# Minibinder replacements against segregation and condensation protein B

The target is segregation and condensation protein B.

Target sequence: MFRANMKENLKNIIEGLLFVSERPISIKELAGVSNSLSIDVQKVLLELINEFQDRGLRIIRKGDYFHIVTASEIAKYIAIFLNQELKKELGQAALETLSIITYKQPVTRMEVEKIRGVNSDAILRTLQIKGLISEVGRKETPGKPILYGTTFEFLQYLGIESPDDLPKLSKDEEIKTDQTFKF

Starting binder: MTEKERRQALRFVNRFLIKQFAGNFSDEEIAKAVDNVDDETLDEWSKYMSKVLDMQMEYYKLKKELNQ

Predicted starting complex, target first:
């Protein structure tokens, strides 16, 4: 592989680093990661700012820090789009999934899917967006999949301090009236 | 988790959700009502409680933003 193209690819590298970052990045950090001189990184950043000035994404500068953001001119459309995601209604499946997680937490997506018998990617994402479940850790198995649990806000709305305050599940139909009358 | 366990979990979560709106009823009355409904009624309640929960989470978020 011919390494002389690193100089010609620096702009693409910097653009990519800005895109994946959730926070503003300094010239120094960009130079370190890209193995480049700070002066070259600064030149590339100025070129990128100019190239992005008429797009839906912008590169903004604050001191020595740079960040990709959405253009202010399309903020209305971004707000509409995000509100549509937040306004997706919870249905019967959401409450069923939520009840499973409440009793089986901490639980992985695959464990939820095994119990439900259907793909649960979308419903888990919706429950997270609604603030009803959260990531509470990672399981110590290959892949270290995310573990889910109910949020404090959901438990507070249920009027309980812990999932353990809920009645115990029974495997047979001998659920007695006295168990039923206790919360 | 068996199917029976899943339905029981759903009933218990419904009990506590319904309690938030049935303030004049005792815990015993609510449990009796929830335990005695058929599966179709439980599914209908779950649909309604899901919507109520959704609205409450939106209200809670708004209240937090208004610093109240």
């Amino acid at each position: 592989m011919f390494r002389a193209n690193m100089k010609e690819n620096l702009k693409n590298i910097i653009e990519g680093l800005l895109f994946v970052s959730e926070r503003p990045i300094s010239i120094k950090e960009l130079a370190g990661v890209s193995n480049s001189l700070s002066i070259d990184v600064q030149k590339v950043l100025l070129e990128l700012i100019n190239e992005f000035q008429d797009r839906g994404l912008r590169i903004i500068r604050k001191g020595d820090y740079f960040h990709i953001v959405t253009a202010s001119e399309i903020a209305k459309y971004i707000a509409i789009f995000l509100n549509q995601e937040l306004k997706k209604e919870l249905g019967q499946a959401a409450l069923e999934t939520l009840s499973i997680i409440t009793y089986k937490q901490p639980v992985t997506r695959m464990e939820v899917e095994k119990i439900r018998g259907v793909n649960s990617d979308a419903i888990l994402r919706t429950l997270q967006i609604k603030g009803l479940i959260s990531e509470v850790g990672r399981k110590e198995t290959p892949g270290k999949p995310i573990l889910y649990g109910t949020t404090f806000e959901f438990l507070q709305y249920l009027g309980i301090e812990s999932p353990d305050d809920l009645p115990k599940l029974s495997k047979d139909e001998e659920i007695k009236t006295d168990q039923t009358f206790k919360f | 988790m068996t199917e029976k366990e899943r339905r029981q979990a759903l009933r218990f979560v419904n009990r506590f959700l319904i309690k938030q709106f049935a303030g004049n009823f005792s815990d015993e009355e609510i449990a009796k009502a929830v335990d005695n409904v058929d599966d179709e009624t439980l599914d209908e309640w779950s649909k309604y409680m899901s919507k109520v929960l959704d609205m409450q989470m939106e209200y809670y978020k708004l209240k937090k933003e208004l610093n109240q």

All structures and binding outcomes here are computational estimates, and none has been measured.

1. Problem: How does the binder mutant Val13Thr + Glu28Tyr + Lys51Thr compare with the starting design? Solution: It ranks lower, so the start remains the running best. In binder helix 1, Thr13 keeps valine's contact with target Ser99 and adds Leu95, whose hydrocarbon side chain may be a poor neighbor for a hydroxyl. Binder positions 28 and 51 have little or no contact either way, while Gln8 loses target Leu169. No single cause is isolated.

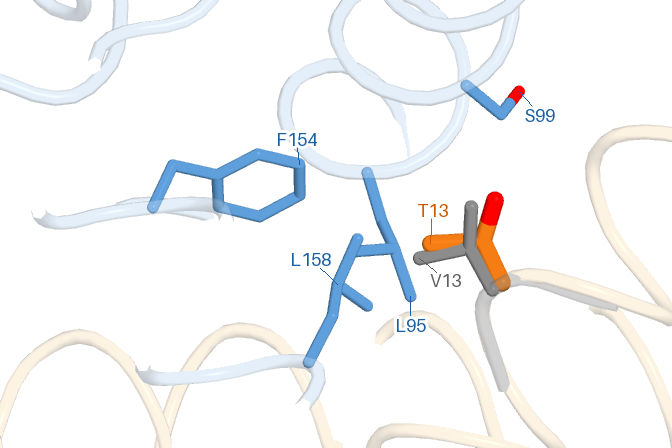
Val13Thr near target Leu95 and Ser99, with the old binder laid onto the new pose (old side chain gray, new orange, target residues blue). Dashes in these pictures mark polar contacts in a single prediction; the text goes by what most predictions agree on, which may be fewer bonds.

2. Problem: What does Gln20Val + Glu28Ala do to the binder? Solution: It is predicted to weaken binding. Binder Gln20 lies against target Tyr157, which the shorter valine may not reach, while Glu28 has no stable partner. The mutant cannot be placed reliably, so its contacts are unknown.

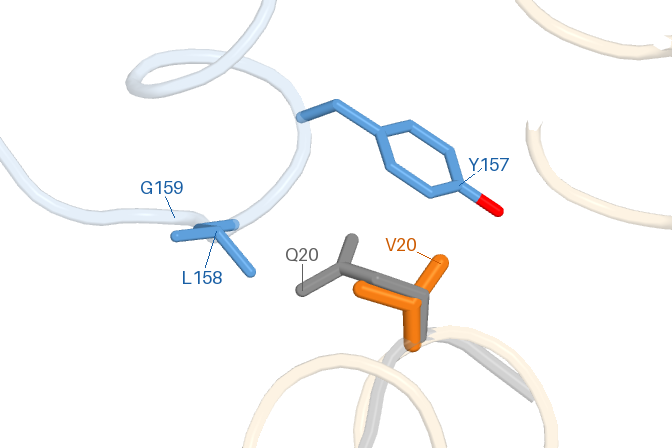
Gln20Val laid onto the earlier pose, near target Tyr157 and Leu158.

3. Problem: How does the binder fare with Arg15Phe + Gln56Leu? Solution: It scores above the start and becomes the running best. Binder position 15 shifts from target Phe183 to Phe181, and Leu56 in helix 3 keeps glutamine's contact with target Tyr157, although binder Leu17 and Gln20 lose that ring. Both replacements put nonpolar side chains beside aromatic ones, which may explain their joint benefit.

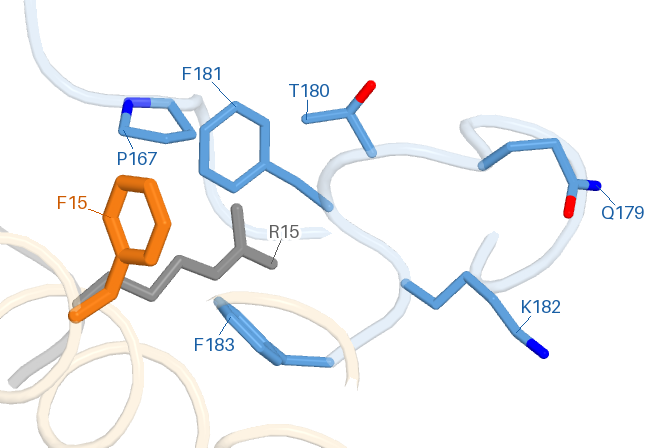
Arg15Phe with target Phe181 and Phe183.

4. Problem: Where does the binder mutant Val13Ser + Tyr60His rank? Solution: Far lower than the running best. Binder Val13 meets target Leu95 and Ser99, and binder Tyr60 meets target Gln156 and Tyr157. Smaller, more polar side chains may cover these patches poorly, but no dependable model of the complex emerges to show it.

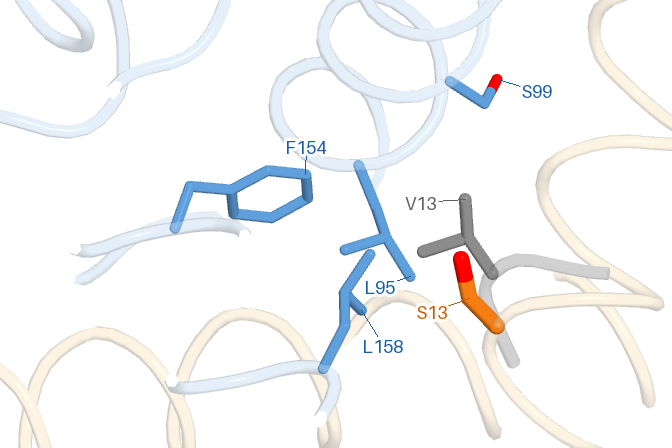
Val13Ser laid onto the earlier pose, near target Leu95 and Ser99.

5. Problem: What follows from Arg6Tyr + Ala9Tyr in binder helix 1? Solution: The calculation strongly disfavors it. Binder Arg6 rests on target Ile100 and Ile115, and the small Ala9 fits against target Ser99 and Tyr103. A ring at position 9 may crowd that close approach, though the mutant's placement is uncertain.

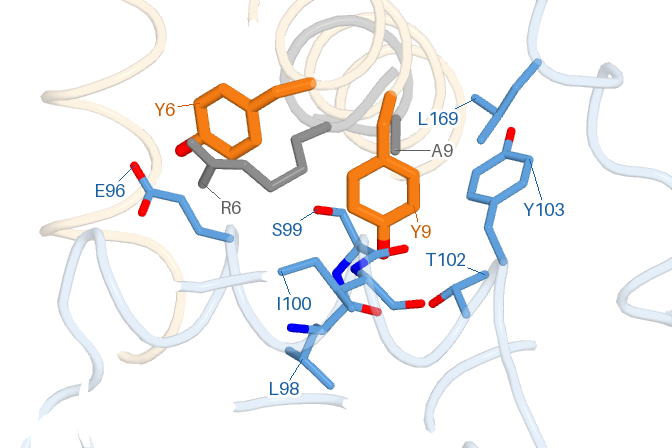
Arg6Tyr + Ala9Tyr laid onto the earlier pose, near target Ser99, Ile100 and Tyr103.

6. Problem: How does Ala9Ile + Asp54Glu + Tyr60Asn affect the binder? Solution: The mutant scores far below the running best. Ile9 adds target Ile100 and Leu169, but binder Arg6 loses Ile100 and binder Gln8 loses its hydrogen bond to the target Ser170 backbone, suggesting that the bulk displaces its neighbors. Glu54 lacks aspartate's salt bridge to target Lys130, and Asn60 keeps target Tyr157 but loses Gln156. These effects cannot be separated.

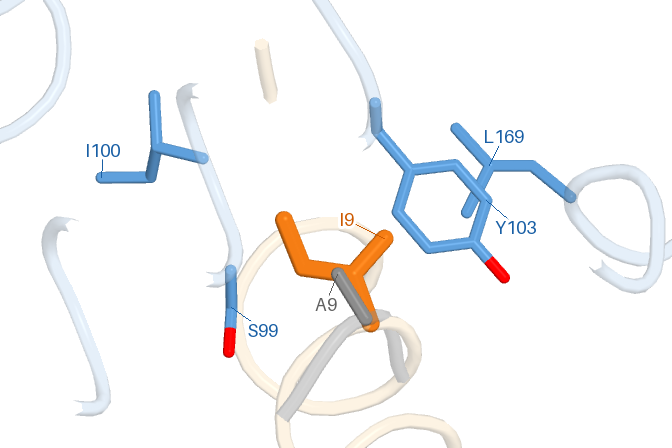
Ala9Ile with target Ser99, Ile100, Tyr103 and Leu169.

7. Problem: What is predicted for the binder mutant Arg7Asn + Leu53Phe? Solution: It is predicted to weaken binding greatly. Position 7 has no lasting contact either way. Leu53 in helix 3 nestles among target Leu90, Leu132, Phe154 and Tyr157, and phenylalanine also reaches Leu98. However, binder Arg6 loses target Ile100 and Ile115, and binder Val13 loses target Leu95, so the larger ring may disturb how helix 1 sits.

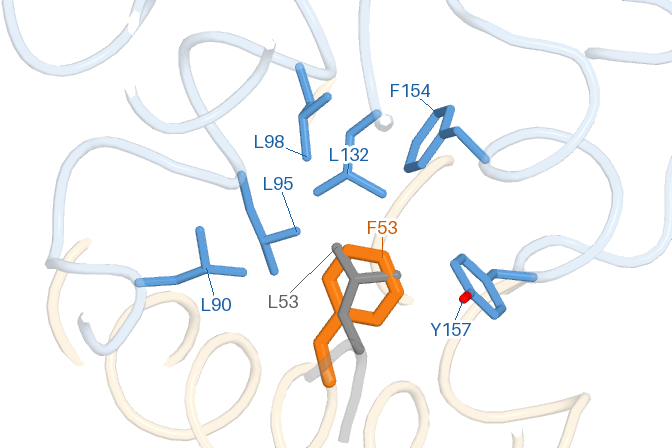
Leu53Phe among target Leu90, Leu98, Leu132, Phe154 and Tyr157.

8. Problem: How does a binder with Arg6Tyr + Met57Tyr compare? Solution: It ranks lower. Tyr6 trades target Ile115 for Glu96. In helix 3, Met57 spans target Lys130, Leu132 and Tyr157, whereas tyrosine retains only Lys130, perhaps because a rigid ring follows this surface less well than flexible methionine.

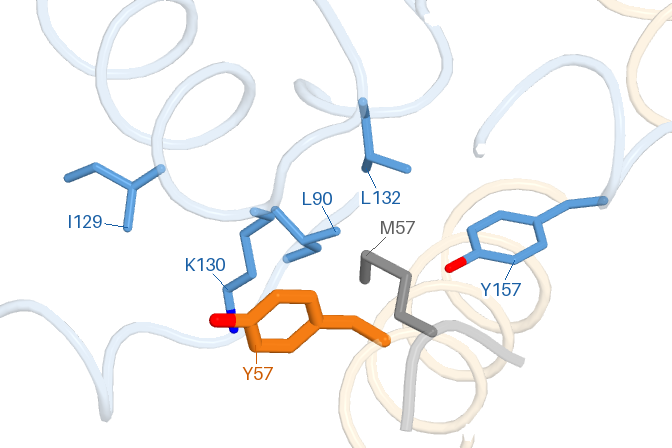
Met57Tyr with target Lys130, Leu132 and Tyr157.

9. Problem: What happens when the binder carries Leu17Arg + Leu56Lys? Solution: It is heavily disfavored by the calculation. Binder Leu17 touches target Leu95 and Leu158, and binder Leu56 touches target Tyr157. Burying charges on these largely nonpolar surfaces is probably costly, though the mutant has no trustworthy bound structure.

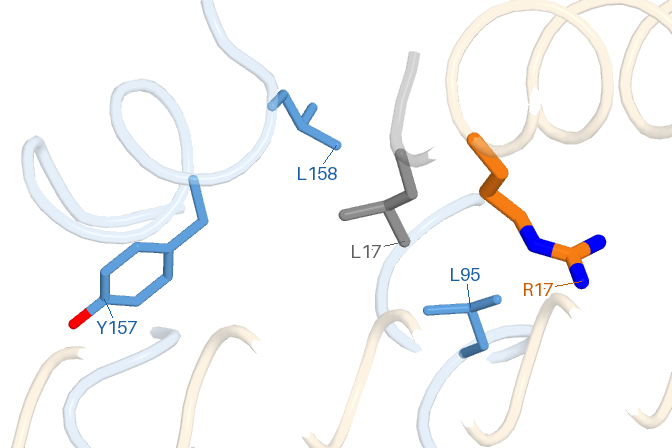
Leu17Arg laid onto the earlier pose, near target Leu95, Tyr157 and Leu158.

10. Problem: Where does Phe12Ile + Ser46Thr leave the binder? Solution: It ranks higher and is carried forward as the running best. Ile12 in helix 1 keeps target Tyr103 and Pro167 while giving up Leu169, Phe181 and Phe183 in this model. Thr46 in helix 3 keeps target Leu95 and adds Gln92. Compact isoleucine may fit more easily, or threonine's extra methyl may fill a gap.

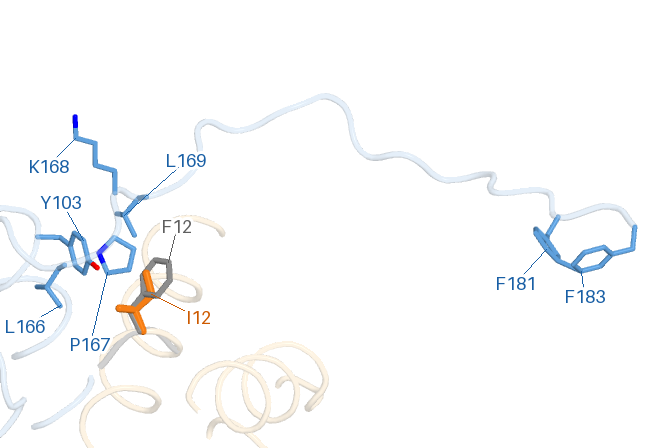
Phe12Ile with target Tyr103, Pro167 and Leu169.

11. Problem: How does the binder respond to Leu17Lys + Leu53Asn? Solution: It scores far below the running best. No reliable arrangement is found, but both leucines normally meet hydrophobic target residues: Leu95 and Leu158 for position 17, and Leu90, Leu132, Phe154 and Tyr157 for position 53. Polar groups would probably shed water there without finding compensating partners.

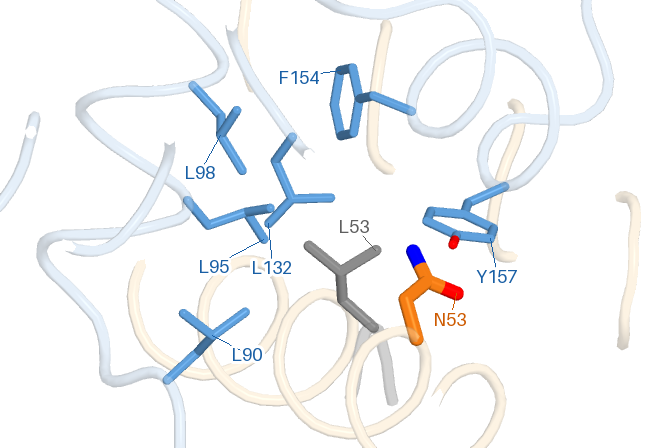
Leu53Asn laid onto the earlier pose, near target Leu90, Leu132 and Phe154.

12. Problem: What does the calculation make of the binder mutant Ile12Met + Leu53Arg? Solution: It is strongly disfavored. Methionine keeps position 12 nonpolar, where isoleucine meets target Tyr103 and Pro167, so the likelier cause is arginine's charge in the hydrophobic site of binder Leu53. How this mutant would dock is unresolved.

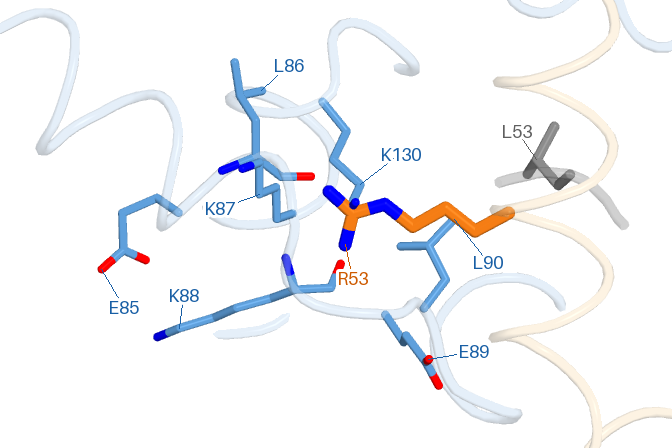
Leu53Arg laid onto the earlier pose, near target Glu89, Leu90 and Lys130.

13. Problem: What is the effect of Asn36Ser + Ser50Ala + Asp54Asn in the binder? Solution: It is predicted to strengthen binding and becomes the running best. Ala50 gives up serine's hydrogen bond to the target Gly91 backbone and exchanges target Leu90 for Leu95. Asn54 loses the salt bridge to target Lys130 but keeps the hydrogen bond to the Leu90 backbone. Position 36 in helix 2 has no regular contact before or after. The lost polar interactions may not have repaid the cost of removing water, though no replacement earns separate credit.

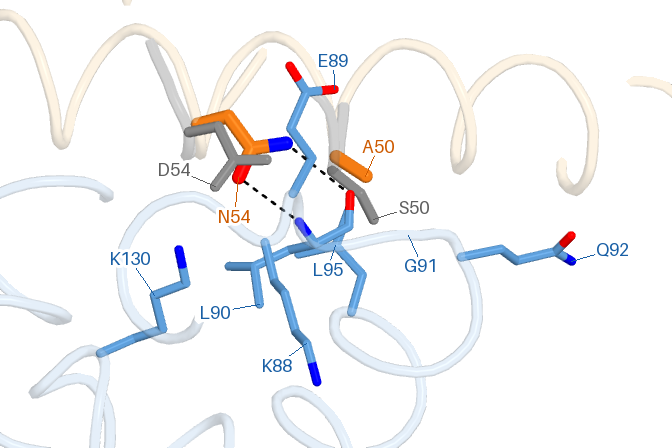
Ser50Ala + Asp54Asn with target Leu90, Gly91, Leu95 and Lys130.

14. Problem: How does Met49His + Met57Tyr in binder helix 3 fare? Solution: It scores below the running best. Position 49 only grazes target Leu95 in either form. Tyr57 keeps target Lys130 but loses Leu90, Leu132 and Tyr157, echoing mutant 8 and again suggesting that methionine fits better.

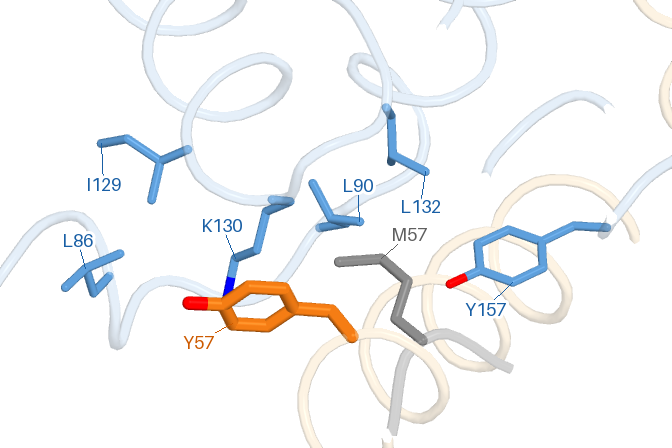
Met57Tyr with target Leu90, Lys130, Leu132 and Tyr157.

15. Problem: What comes of Arg6Gln + Leu10Met in binder helix 1? Solution: The calculation disfavors the pair. Met10 preserves leucine's contacts with target Leu95 and Glu96. Gln6 holds target Ile115 but loses Ile100, and binder Ala9 loses target Ser99. Arginine's longer chain may matter for bridging the isoleucines.

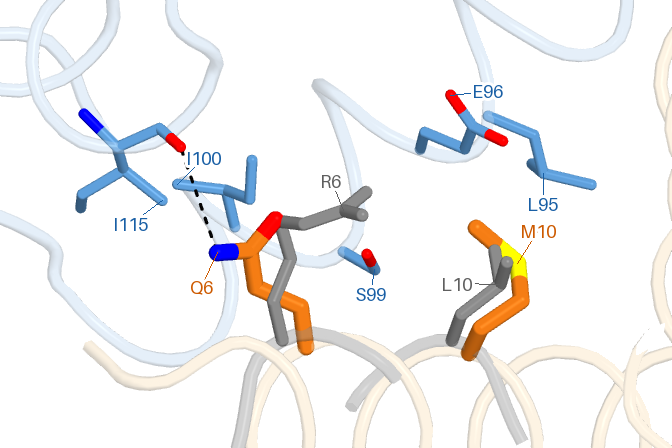
Arg6Gln + Leu10Met with target Leu95, Glu96, Ile100 and Ile115.

16. Problem: Where does the binder mutant Arg6Asn + Phe16Trp + Asp27His stand? Solution: It ranks lower. Asn6 loses target Ile115, Trp16 swaps target Ile160 for Phe183, and His27 in helix 2 also reaches Phe183. Binder Leu17 and Ala50 both lose target Leu95, so the bulkier tryptophan may be shifting the interface.

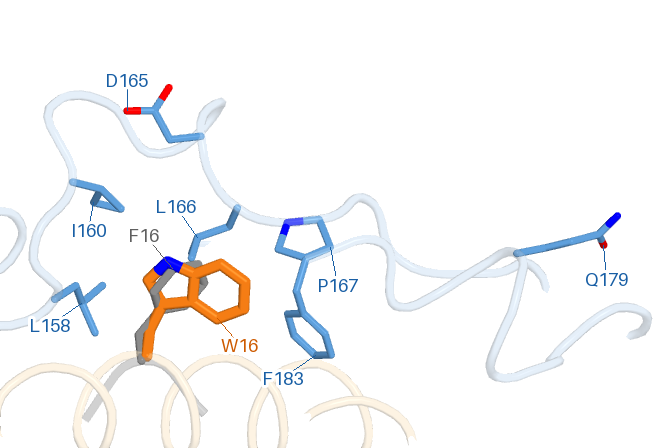
Phe16Trp with target Leu158, Ile160, Leu166, Pro167 and Phe183.

17. Problem: How does Arg7Gln + Gln8His + Tyr60Arg change the binder's standing? Solution: It is predicted to weaken binding. Gln7 drops a marginal contact with target Glu96. His8 reaches target Ile175 and keeps the hydrogen bond to the Ser170 backbone, but not to its side chain. Arg60 adds a hydrogen bond to target Gln156, while binder Leu10 loses target Leu95. These mixed changes offer no clear explanation.

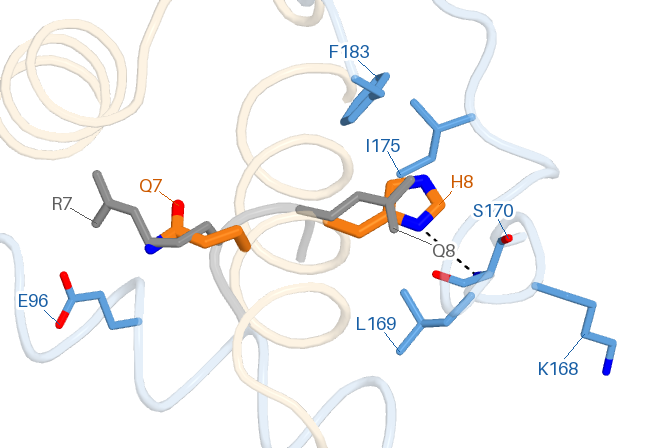
Arg7Gln + Gln8His with target Glu96, Leu169, Ser170 and Ile175.

The overall best is mutant 13, which ranks far higher than the start and carries Phe12Ile + Arg15Phe + Asn36Ser + Ser46Thr + Ser50Ala + Asp54Asn + Gln56Leu.

Final binder: MTEKERRQALRIVNFFLIKQFAGNFSDEEIAKAVDSVDDETLDEWTKYMAKVLNMLMEYYKLKKELNQ

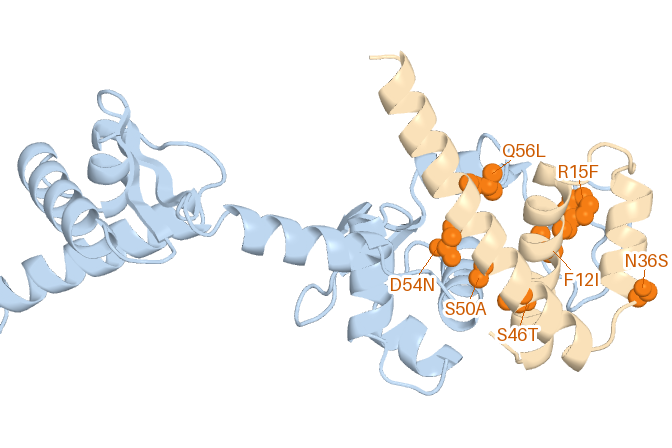
The final complex, with the target pale blue, the binder pale orange and side chains that differ from the start as orange spheres.

The predictions favor a closely fitted, mostly nonpolar face on binder helices 1 and 3. In helix 1, that means a long Arg6 across target Ile100 and Ile115, small Ala9 and Val13 at target Ser99, and hydrophobic Ile12, Phe15, Phe16 and Leu17 against target Tyr103, Phe181, Leu166 and Leu95, respectively. In helix 3, they favor compact Thr46 and Ala50 by target Leu95, with Leu53, Leu56, flexible Met57 and Tyr60 around target Tyr157. Neutral binder amides Gln8, Gln20 and Asn54 supply hydrogen bonds to the target backbone, and the salt bridge to target Lys130 appears dispensable.

Because replacements always come in groups, advice on any one position is an inference. The calculation disfavors mutants with charged or polar side chains at binder positions 17 and 53, hydroxyls at 13, substitutes for Arg6 or Tyr60, or extra bulk at 9, 16, 53 and 57, even where the larger side chain reaches more of the target.